# Side-chain substitutions in a nanobody directed at a gluconate 2-dehydrogenase subunit

The target was a bacterial protein of the gluconate 2-dehydrogenase subunit 3 family, possibly a single domain of it. The site was a largely helical surface with adjoining loops. Nothing was tested at the bench: all structures and binding effects came from computation.

Target sequence: MEVLEPAEWDFLMCLARRIVPESSQLDPAGEAEFRAVITGALGARPAAVRRQIGILLKILRWAPVLRYGRPLDRLSPAKQIAALSWFQDGPVTLLRKGFWGLKAMVFMGYYGRAAGAQAVGWKPSFDGNAELERGAGR

Starting nanobody, numbered sequentially along the chain: QVQLVESGGGLVQAGGSLRLSCAASGITYAFDIMAWYRQDPGKQRALVARIEKDGTAYYDDSVKGRFTISRDNAKNTVHLQMNSLKPEDTAVYYCNAVDFKRLASYWGQGTQVTVSS

Structure prediction before any mutation:
Amino acid sequence: MEVLEPAEWDFLMCLARRIVPESSQLDPAGEAEFRAVITGALGARPAAVRRQIGILLKILRWAPVLRYGRPLDRLSPAKQIAALSWFQDGPVTLLRKGFWGLKAMVFMGYYGRAAGAQAVGWKPSFDGNAELERGAGR
Amino acid sequence: QVQLVESGGGLVQAGGSLRLSCAASGITYAFDIMAWYRQDPGKQRALVARIEKDGTAYYDDSVKGRFTISRDNAKNTVHLQMNSLKPEDTAVYYCNAVDFKRLASYWGQGTQVTVSS
Repeated sequence: MEVLEPAEWDFLMCLARRIVPESSQLDPAGEAEFRAVITGALGARPAAVRRQIGILLKILRWAPVLRYGRPLDRLSPAKQIAALSWFQDGPVTLLRKGFWGLKAMVFMGYYGRAAGAQAVGWKPSFDGNAELERGAGR
Repeated sequence: QVQLVESGGGLVQAGGSLRLSCAASGITYAFDIMAWYRQDPGKQRALVARIEKDGTAYYDDSVKGRFTISRDNAKNTVHLQMNSLKPEDTAVYYCNAVDFKRLASYWGQGTQVTVSS
């Protein structure tokens, strides 16, 4: 089952290149592994969580229009970093918690790839993601 | 502030050995992942070896059997024992550490390894 739409995957990869710059060097097999890890993690979650993530991705993509006149994926790398820093450290709690959850997901996807199949003992913390899972009731 | 400092690089003859060390400061708990990357002349930075907190290690195929990665969680140090060195191993070697509590990745400034034929 598709956990994200193609456009959402494209945008998530855009975020990944800023969050973990080394991810820009992934070959197609590495990108497939990245997506597989995230698909597995999201596939275990209720459909409402996946919808909330999709909504958050749209907010993060389009919020920079308010400051820069362009969505995040159309900004220069320097402006992308500035916008992401504002999401991470700015005054809007929903964006901070949402971005933290997405950052955790990107770290899991990149560092949890099957190249380290013996890495079954890696247990990422999702404490920051708990707010994302409850975000609809805010 | 987390800082990573590499040491142990230098010039060595082919077939020789070097031991790289990397010490972290500015953190009070063990990193989730520590790793060594290298950047060959004219190429992008590539993973050489990676070690997880539990000691599970992974190696690029080009270095398996010759290089050994190890770590000391109490000191937040990582080492790369490089044996049977070849001229092809000449590169700048970078220490990398990943902290999942802060969702951050840290890099050292690199240490030059030169293997003469």

Initially, the binder's CDR3 residues V98, F100 and L103 packed on target F107 and its neighbors. Binder I33 lay against target Y111, while framework Q44 and W107 met target Q25 and E22, respectively. Below, substituted residues are always the binder's, and their contact partners the target's.

## Round 1: T56→S + A104→L + S105→D

T56 in CDR2 grazed Q118; in CDR3, A104 grazed F107 and S105 hydrogen-bonded to Y111. The variant was far less likely to bind, by the model. It had no reliable pose, so the cause could not be traced.

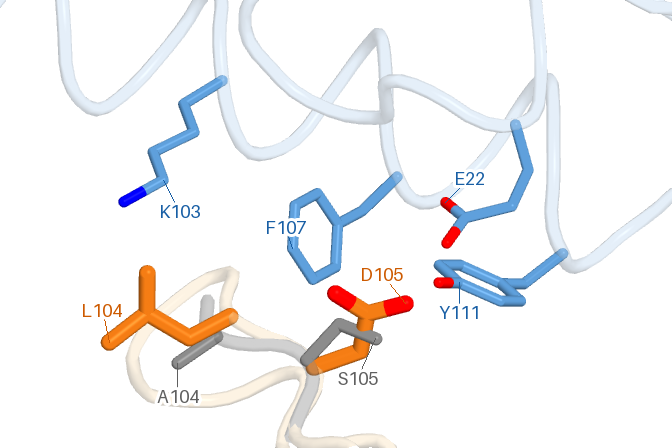
S105→D + A104→L on the earlier pose near target E22, F107 and Y111, with old side chains gray, new ones orange and target residues blue. Dashes in these pictures mark polar contacts in a single prediction; the text follows the consensus of the predictions, so the two can differ.

## Round 2: E52→A + T56→S + S105→T

E52 in CDR2 had no stable partner, T56 brushed Q118, and S105 bonded to Y111. Predicted binding was essentially unchanged, and the starting design was retained. A52 packed on A119 and T105 on F107, but binder R50 lost its bond to Y111 and approached the like-charged R113. Gains and losses may have cancelled.

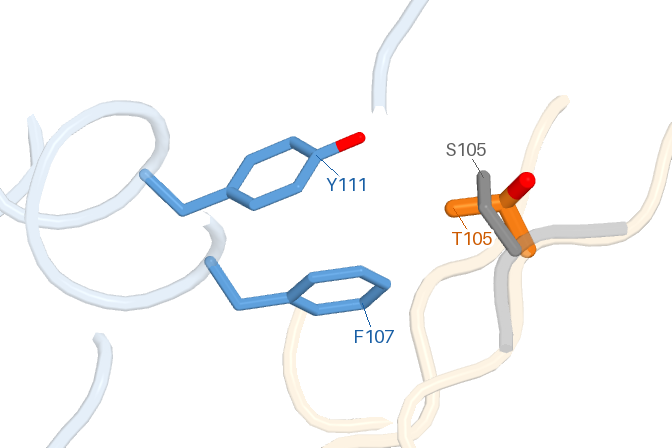
S105→T beside target F107 and Y111.

## Round 3: D54→N + K101→L + R102→N

D54 in CDR2 made no lasting contact. In CDR3, K101 and R102 lightly touched W100, and R102 also reached K103. The substitutions were predicted to weaken binding severely. No dependable pose emerged, which these marginal contacts did not explain.

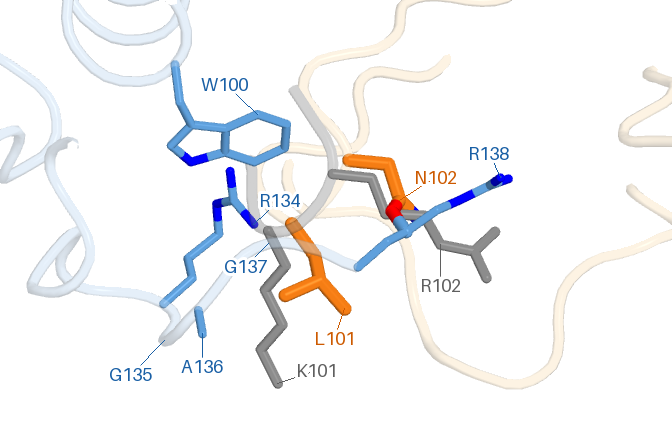
K101→L + R102→N with target W100 and R134 through R138.

## Round 4: D32→P + E52→D + L103→T

D32 in CDR1 and E52 lacked steady partners, whereas L103 packed on target W100, K103, A104 and F107, its backbone bonding to K103. A large reduction in affinity was expected, and the complex could not be modelled with confidence. Shortening the leucine plausibly removed hydrophobic packing, although proline could also have distorted CDR1.

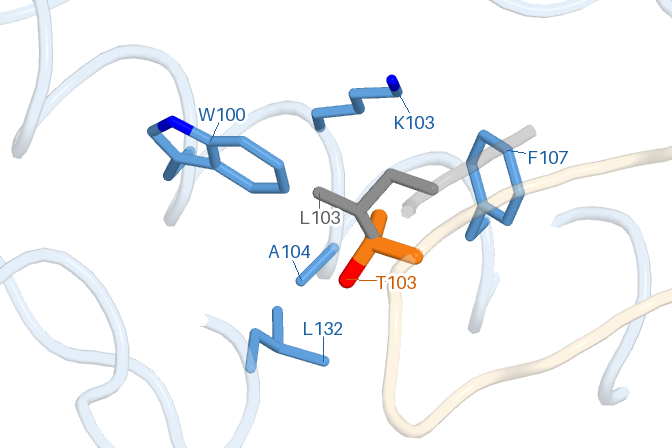
L103→T among target W100, K103, A104 and F107.

## Round 5: I33→V + D99→S + R102→H

I33 in CDR1 packed on Y111, D99 in CDR3 skimmed F107, and R102 skimmed W100 and K103. This combination was predicted to destabilize the complex greatly. The pose shifted, V33 had no steady contact, and binder S105 lost its bond to Y111. The peripheral contacts persisted, suggesting that poorer coverage of Y111 mattered.

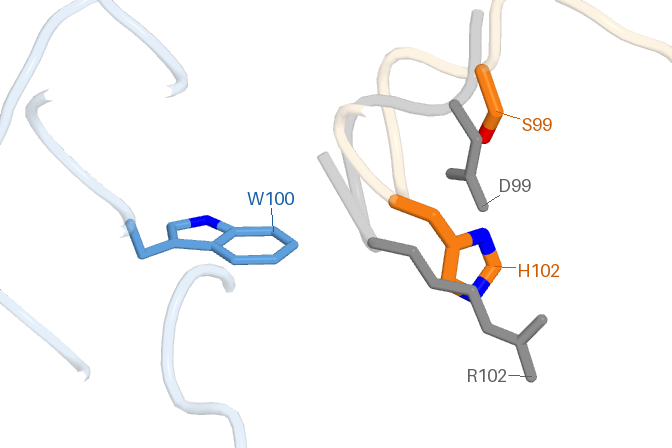
R102→H + D99→S with target W100.

## Round 6: A104→L + S105→D

A104 lay at the edge of F107, and S105 bonded to Y111. The pair was predicted to be very harmful. Again no reliable pose was found, so the round 1 result had not required T56→S.

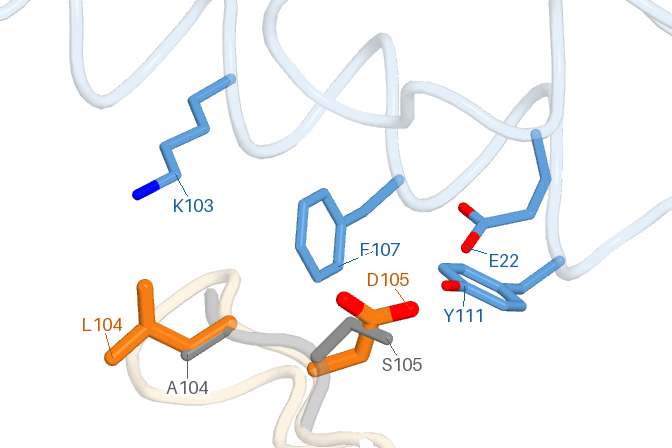
S105→D + A104→L overlaid on the earlier pose, with target E22, K103, F107 and Y111.

## Round 7: Y58→F + A104→V

Y58 in CDR2 glanced off A115, A117 and Q118, and A104 off F107. These substitutions were predicted to be harmless but offered no advance, and were not kept. In a shifted pose, F58 grazed A114 and V104 grazed F107, while binder R50 gained a bond to the R113 backbone. Both substituted positions remained peripheral, probably explaining the tolerance.

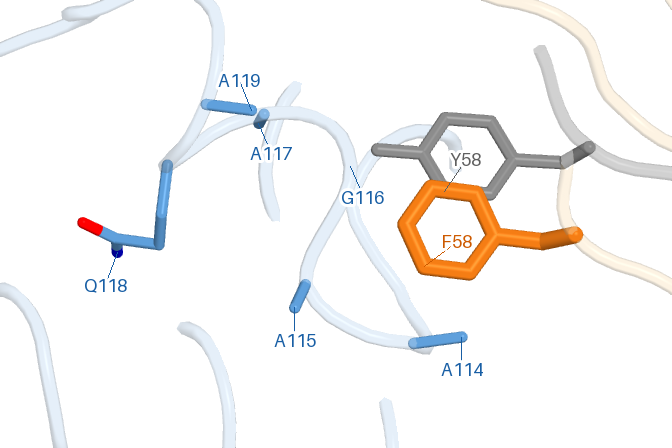
Y58→F beside target A114 through A119.

## Round 8: T56→S + S105→D

T56 made slight contact with Q118, and S105 bonded to Y111. By the model, binding became much less likely, with no trustworthy pose. S105→D was common to rounds 1, 6 and 8, implicating aspartate in this background, perhaps through its proximity to the target's acidic E22.

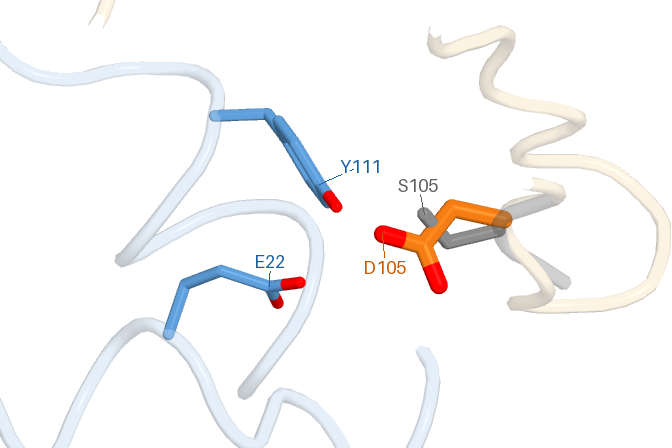
S105→D placed on the earlier pose near target E22 and Y111.

## Round 9: R50→K + S105→D

R50 in CDR2 hydrogen-bonded to the backbone of Y111, the residue that S105 also engaged. The pair was expected to enhance affinity and became the running best. The pose shifted, with both bonds preserved and D105 packing on F107 and Y111 despite the nearby charge of E22. Framework Q39 and Q44 gained bonds to Q25 and D27, respectively. The smaller lysine may have permitted a seating that accommodated aspartate.

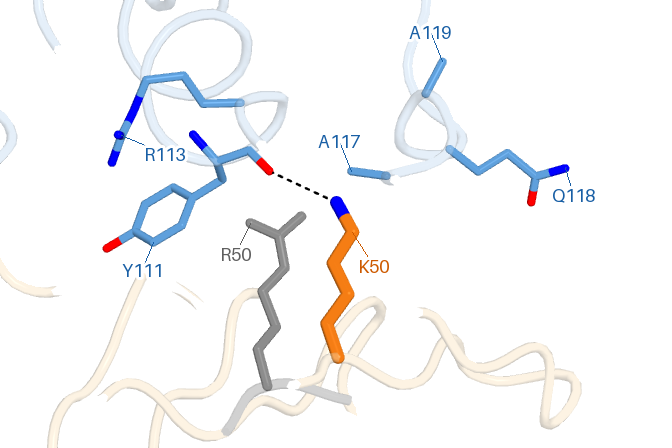
R50→K with target Y111, R113 and A117 through A119.

## Round 10: Y58→D + D105→S

Y58 skirted G116, while D105 packed on F107 and Y111 and bonded to the latter. Binding was predicted to weaken sharply, and no credible pose remained. K50 may have depended on D105, although the change at 58 confounded that reading.

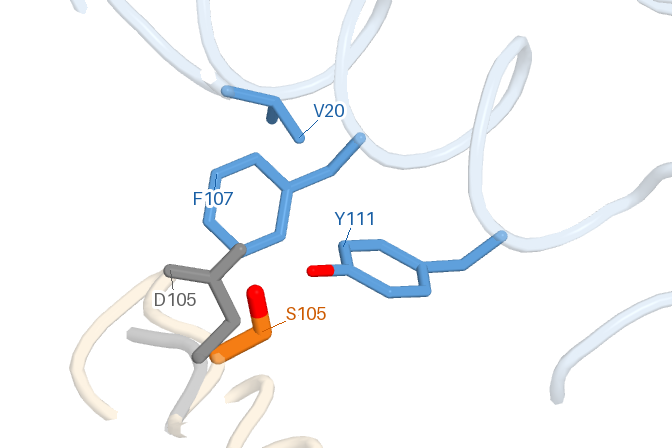
D105→S superimposed on the earlier pose, with target V20, F107 and Y111.

## Round 11: F100→M + A104→L

F100 packed on F107, V120 and W122, and A104 only brushed F107. Together the substitutions were predicted to stabilize the complex, giving a new running best. M100 kept F107 and V120 but not W122, and L104 stayed peripheral. Flexible methionine may have fitted better, but the contacts did not account for the gain.

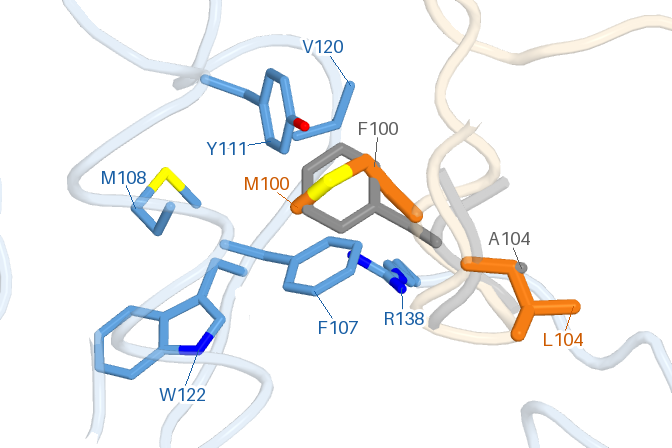
F100→M + A104→L with target F107, M108, Y111, V120 and W122.

## Round 12: T28→S + E52→A + Y58→D

T28 in CDR1 had no steady partner, E52 grazed A119, and Y58 packed on A114. The model predicted stronger binding, and all three were carried into the running best. In a shifted pose, A52 packed on Q118 and D58 bonded to the A115 backbone, while S28 remained uninvolved. Binder I33 gained packing on Y111 and G116, and D105 escaped the charge of E22, although binder W107 lost its bond to that glutamate. Smaller CDR2 side chains probably let the target loop settle closer.

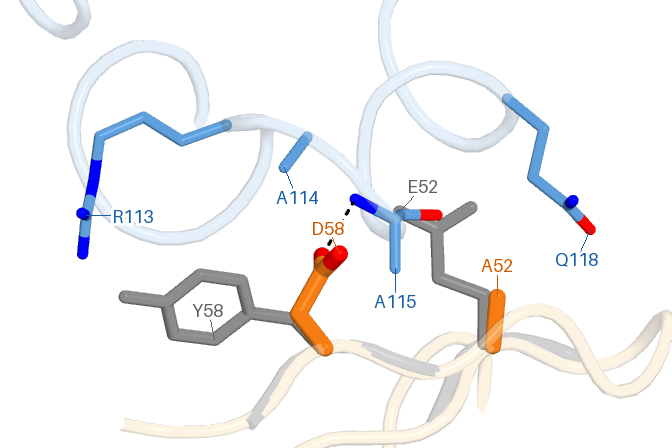
Y58→D + E52→A with target R113, A114, A115 and Q118, the old binder laid onto the new pose.

## Round 13: K53→R + A57→T

In CDR2, K53 lightly touched Q118 and A57 lightly touched A115. The pair was expected to reduce affinity. Neither replacement held a contact, and as the pose moved, binder D54 lost its bond to Q118 and M100 its packing on A119. Added bulk may have unsettled CDR2.

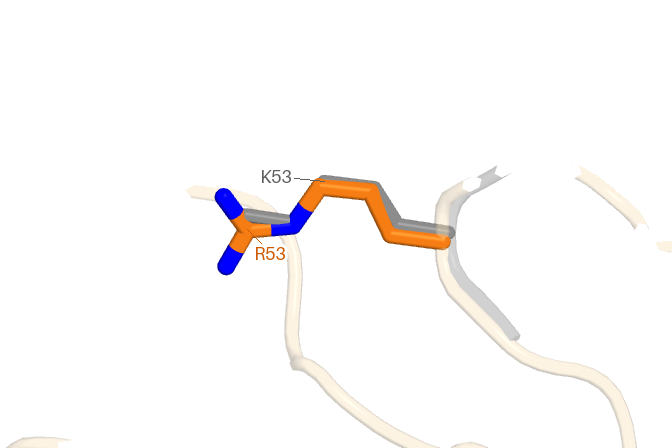
K53→R with the old binder laid onto the new pose and no target residue near enough to draw.

## Round 14: R102→G + L104→D

R102 brushed W100, and L104 brushed K103 and F107. The prediction was for a strongly destabilized complex. Those light contacts survived, but the pose shifted and framework Y37 and Q44 lost packing on E22. Glycine's flexibility or the added negative charge may have altered how CDR3 seated the binder.

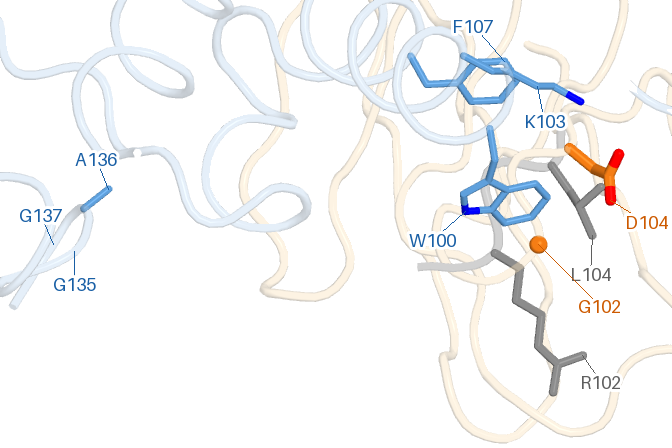
L104→D + R102→G near target W100, K103 and F107.

## Round 15: D58→F + D105→I

D58 bonded to the A115 backbone, and D105 bonded to Y111 while packing on it and F107. Replacing both was predicted to be highly harmful. F58 packed on A114 and I105 on both aromatic rings, but neither could hydrogen-bond, and binder Y37 lost its bond to Y110. Nonpolar packing apparently could not replace these polar contacts.

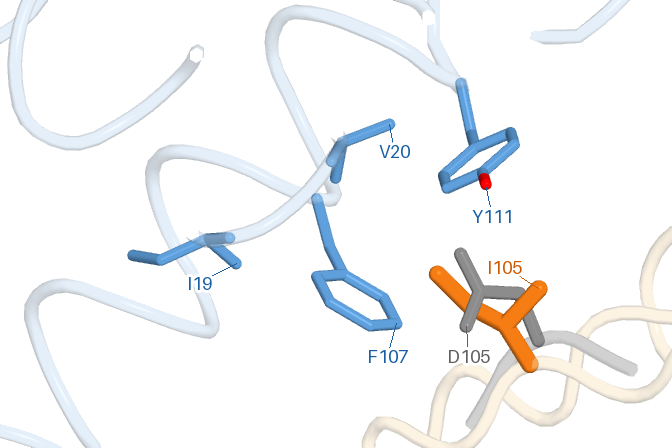
D105→I with target I19, V20, F107 and Y111.

## Round 16: D58→W + L104→I + D105→N

D58 and D105 held their bonds to A115 and Y111, and L104 bordered K103 and F107. This variant was less likely to bind, by the model. N105 kept the Y111 bond without the packing, W58 lay on A114 without a bond, and I104 stayed marginal. The retained bond may explain why the loss was milder than in round 15.

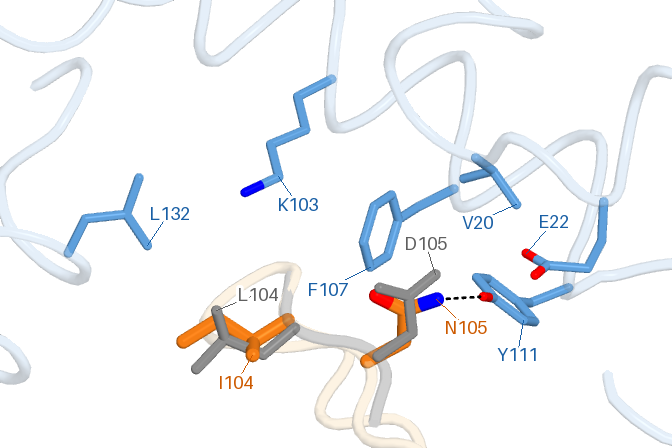
D105→N + L104→I with target V20, E22, K103, F107 and Y111.

## Round 17: A57→V + M100→K

A57 skimmed A115, while M100 packed among F107, M108, Y111 and A119. Affinity was expected to fall steeply, and the model found no reliable pose. A charge in that hydrophobic patch was the likely cause, though valine may have contributed.

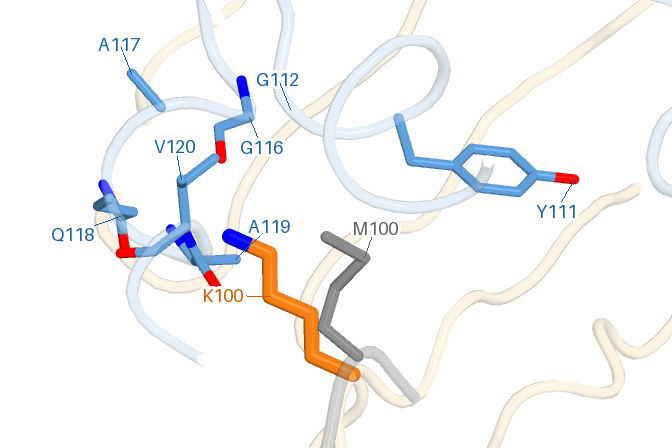
M100→K set on the earlier pose, with target Y111, G112 and G116 through V120.

## The final design and the target's preferences

The round 12 design was best overall and was predicted to bind far more strongly than the start, with a confidently modelled interface. It carried T28→S + R50→K + E52→A + Y58→D + F100→M + A104→L + S105→D.

Final sequence: QVQLVESGGGLVQAGGSLRLSCAASGISYAFDIMAWYRQDPGKQRALVAKIAKDGTADYDDSVKGRFTISRDNAKNTVHLQMNSLKPEDTAVYYCNAVDMKRLLDYWGQGTQVTVSS

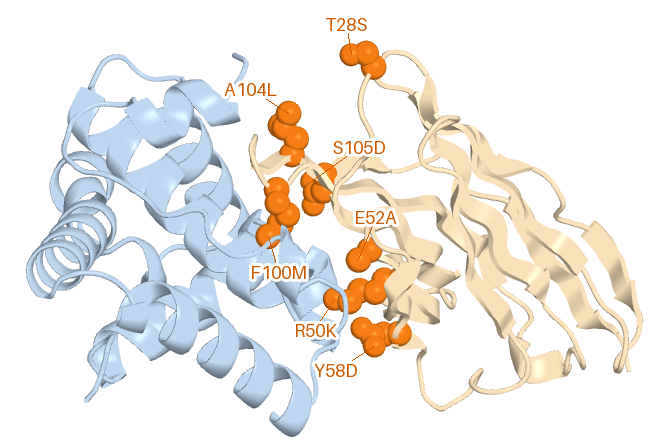
The final complex, with the target pale blue, the binder pale orange and side chains differing from the start as orange spheres.

The predictions favored hydrophobic side chains at binder I33, V98, M100 and L103, covering the target surface around F107 and Y111. They also favored polar anchors: K50 on the backbone of Y111 and R113, D105 on Y111, D54 on Q118 and D58 on the A115 backbone, alongside a small A52. Framework Y37, Q44, R45 and W107 surrounded target E22, with R45 forming a salt bridge.

Because substitutions came in groups, individual preferences remained inferences. Aspartate at 105 was favored only alongside K50, and aspartate at 58 only with both present. The predictions argued against shortening binder 33 or 103, placing charge at 100 or 104, enlarging 57, and trading the aspartate anchors for hydrophobic bulk.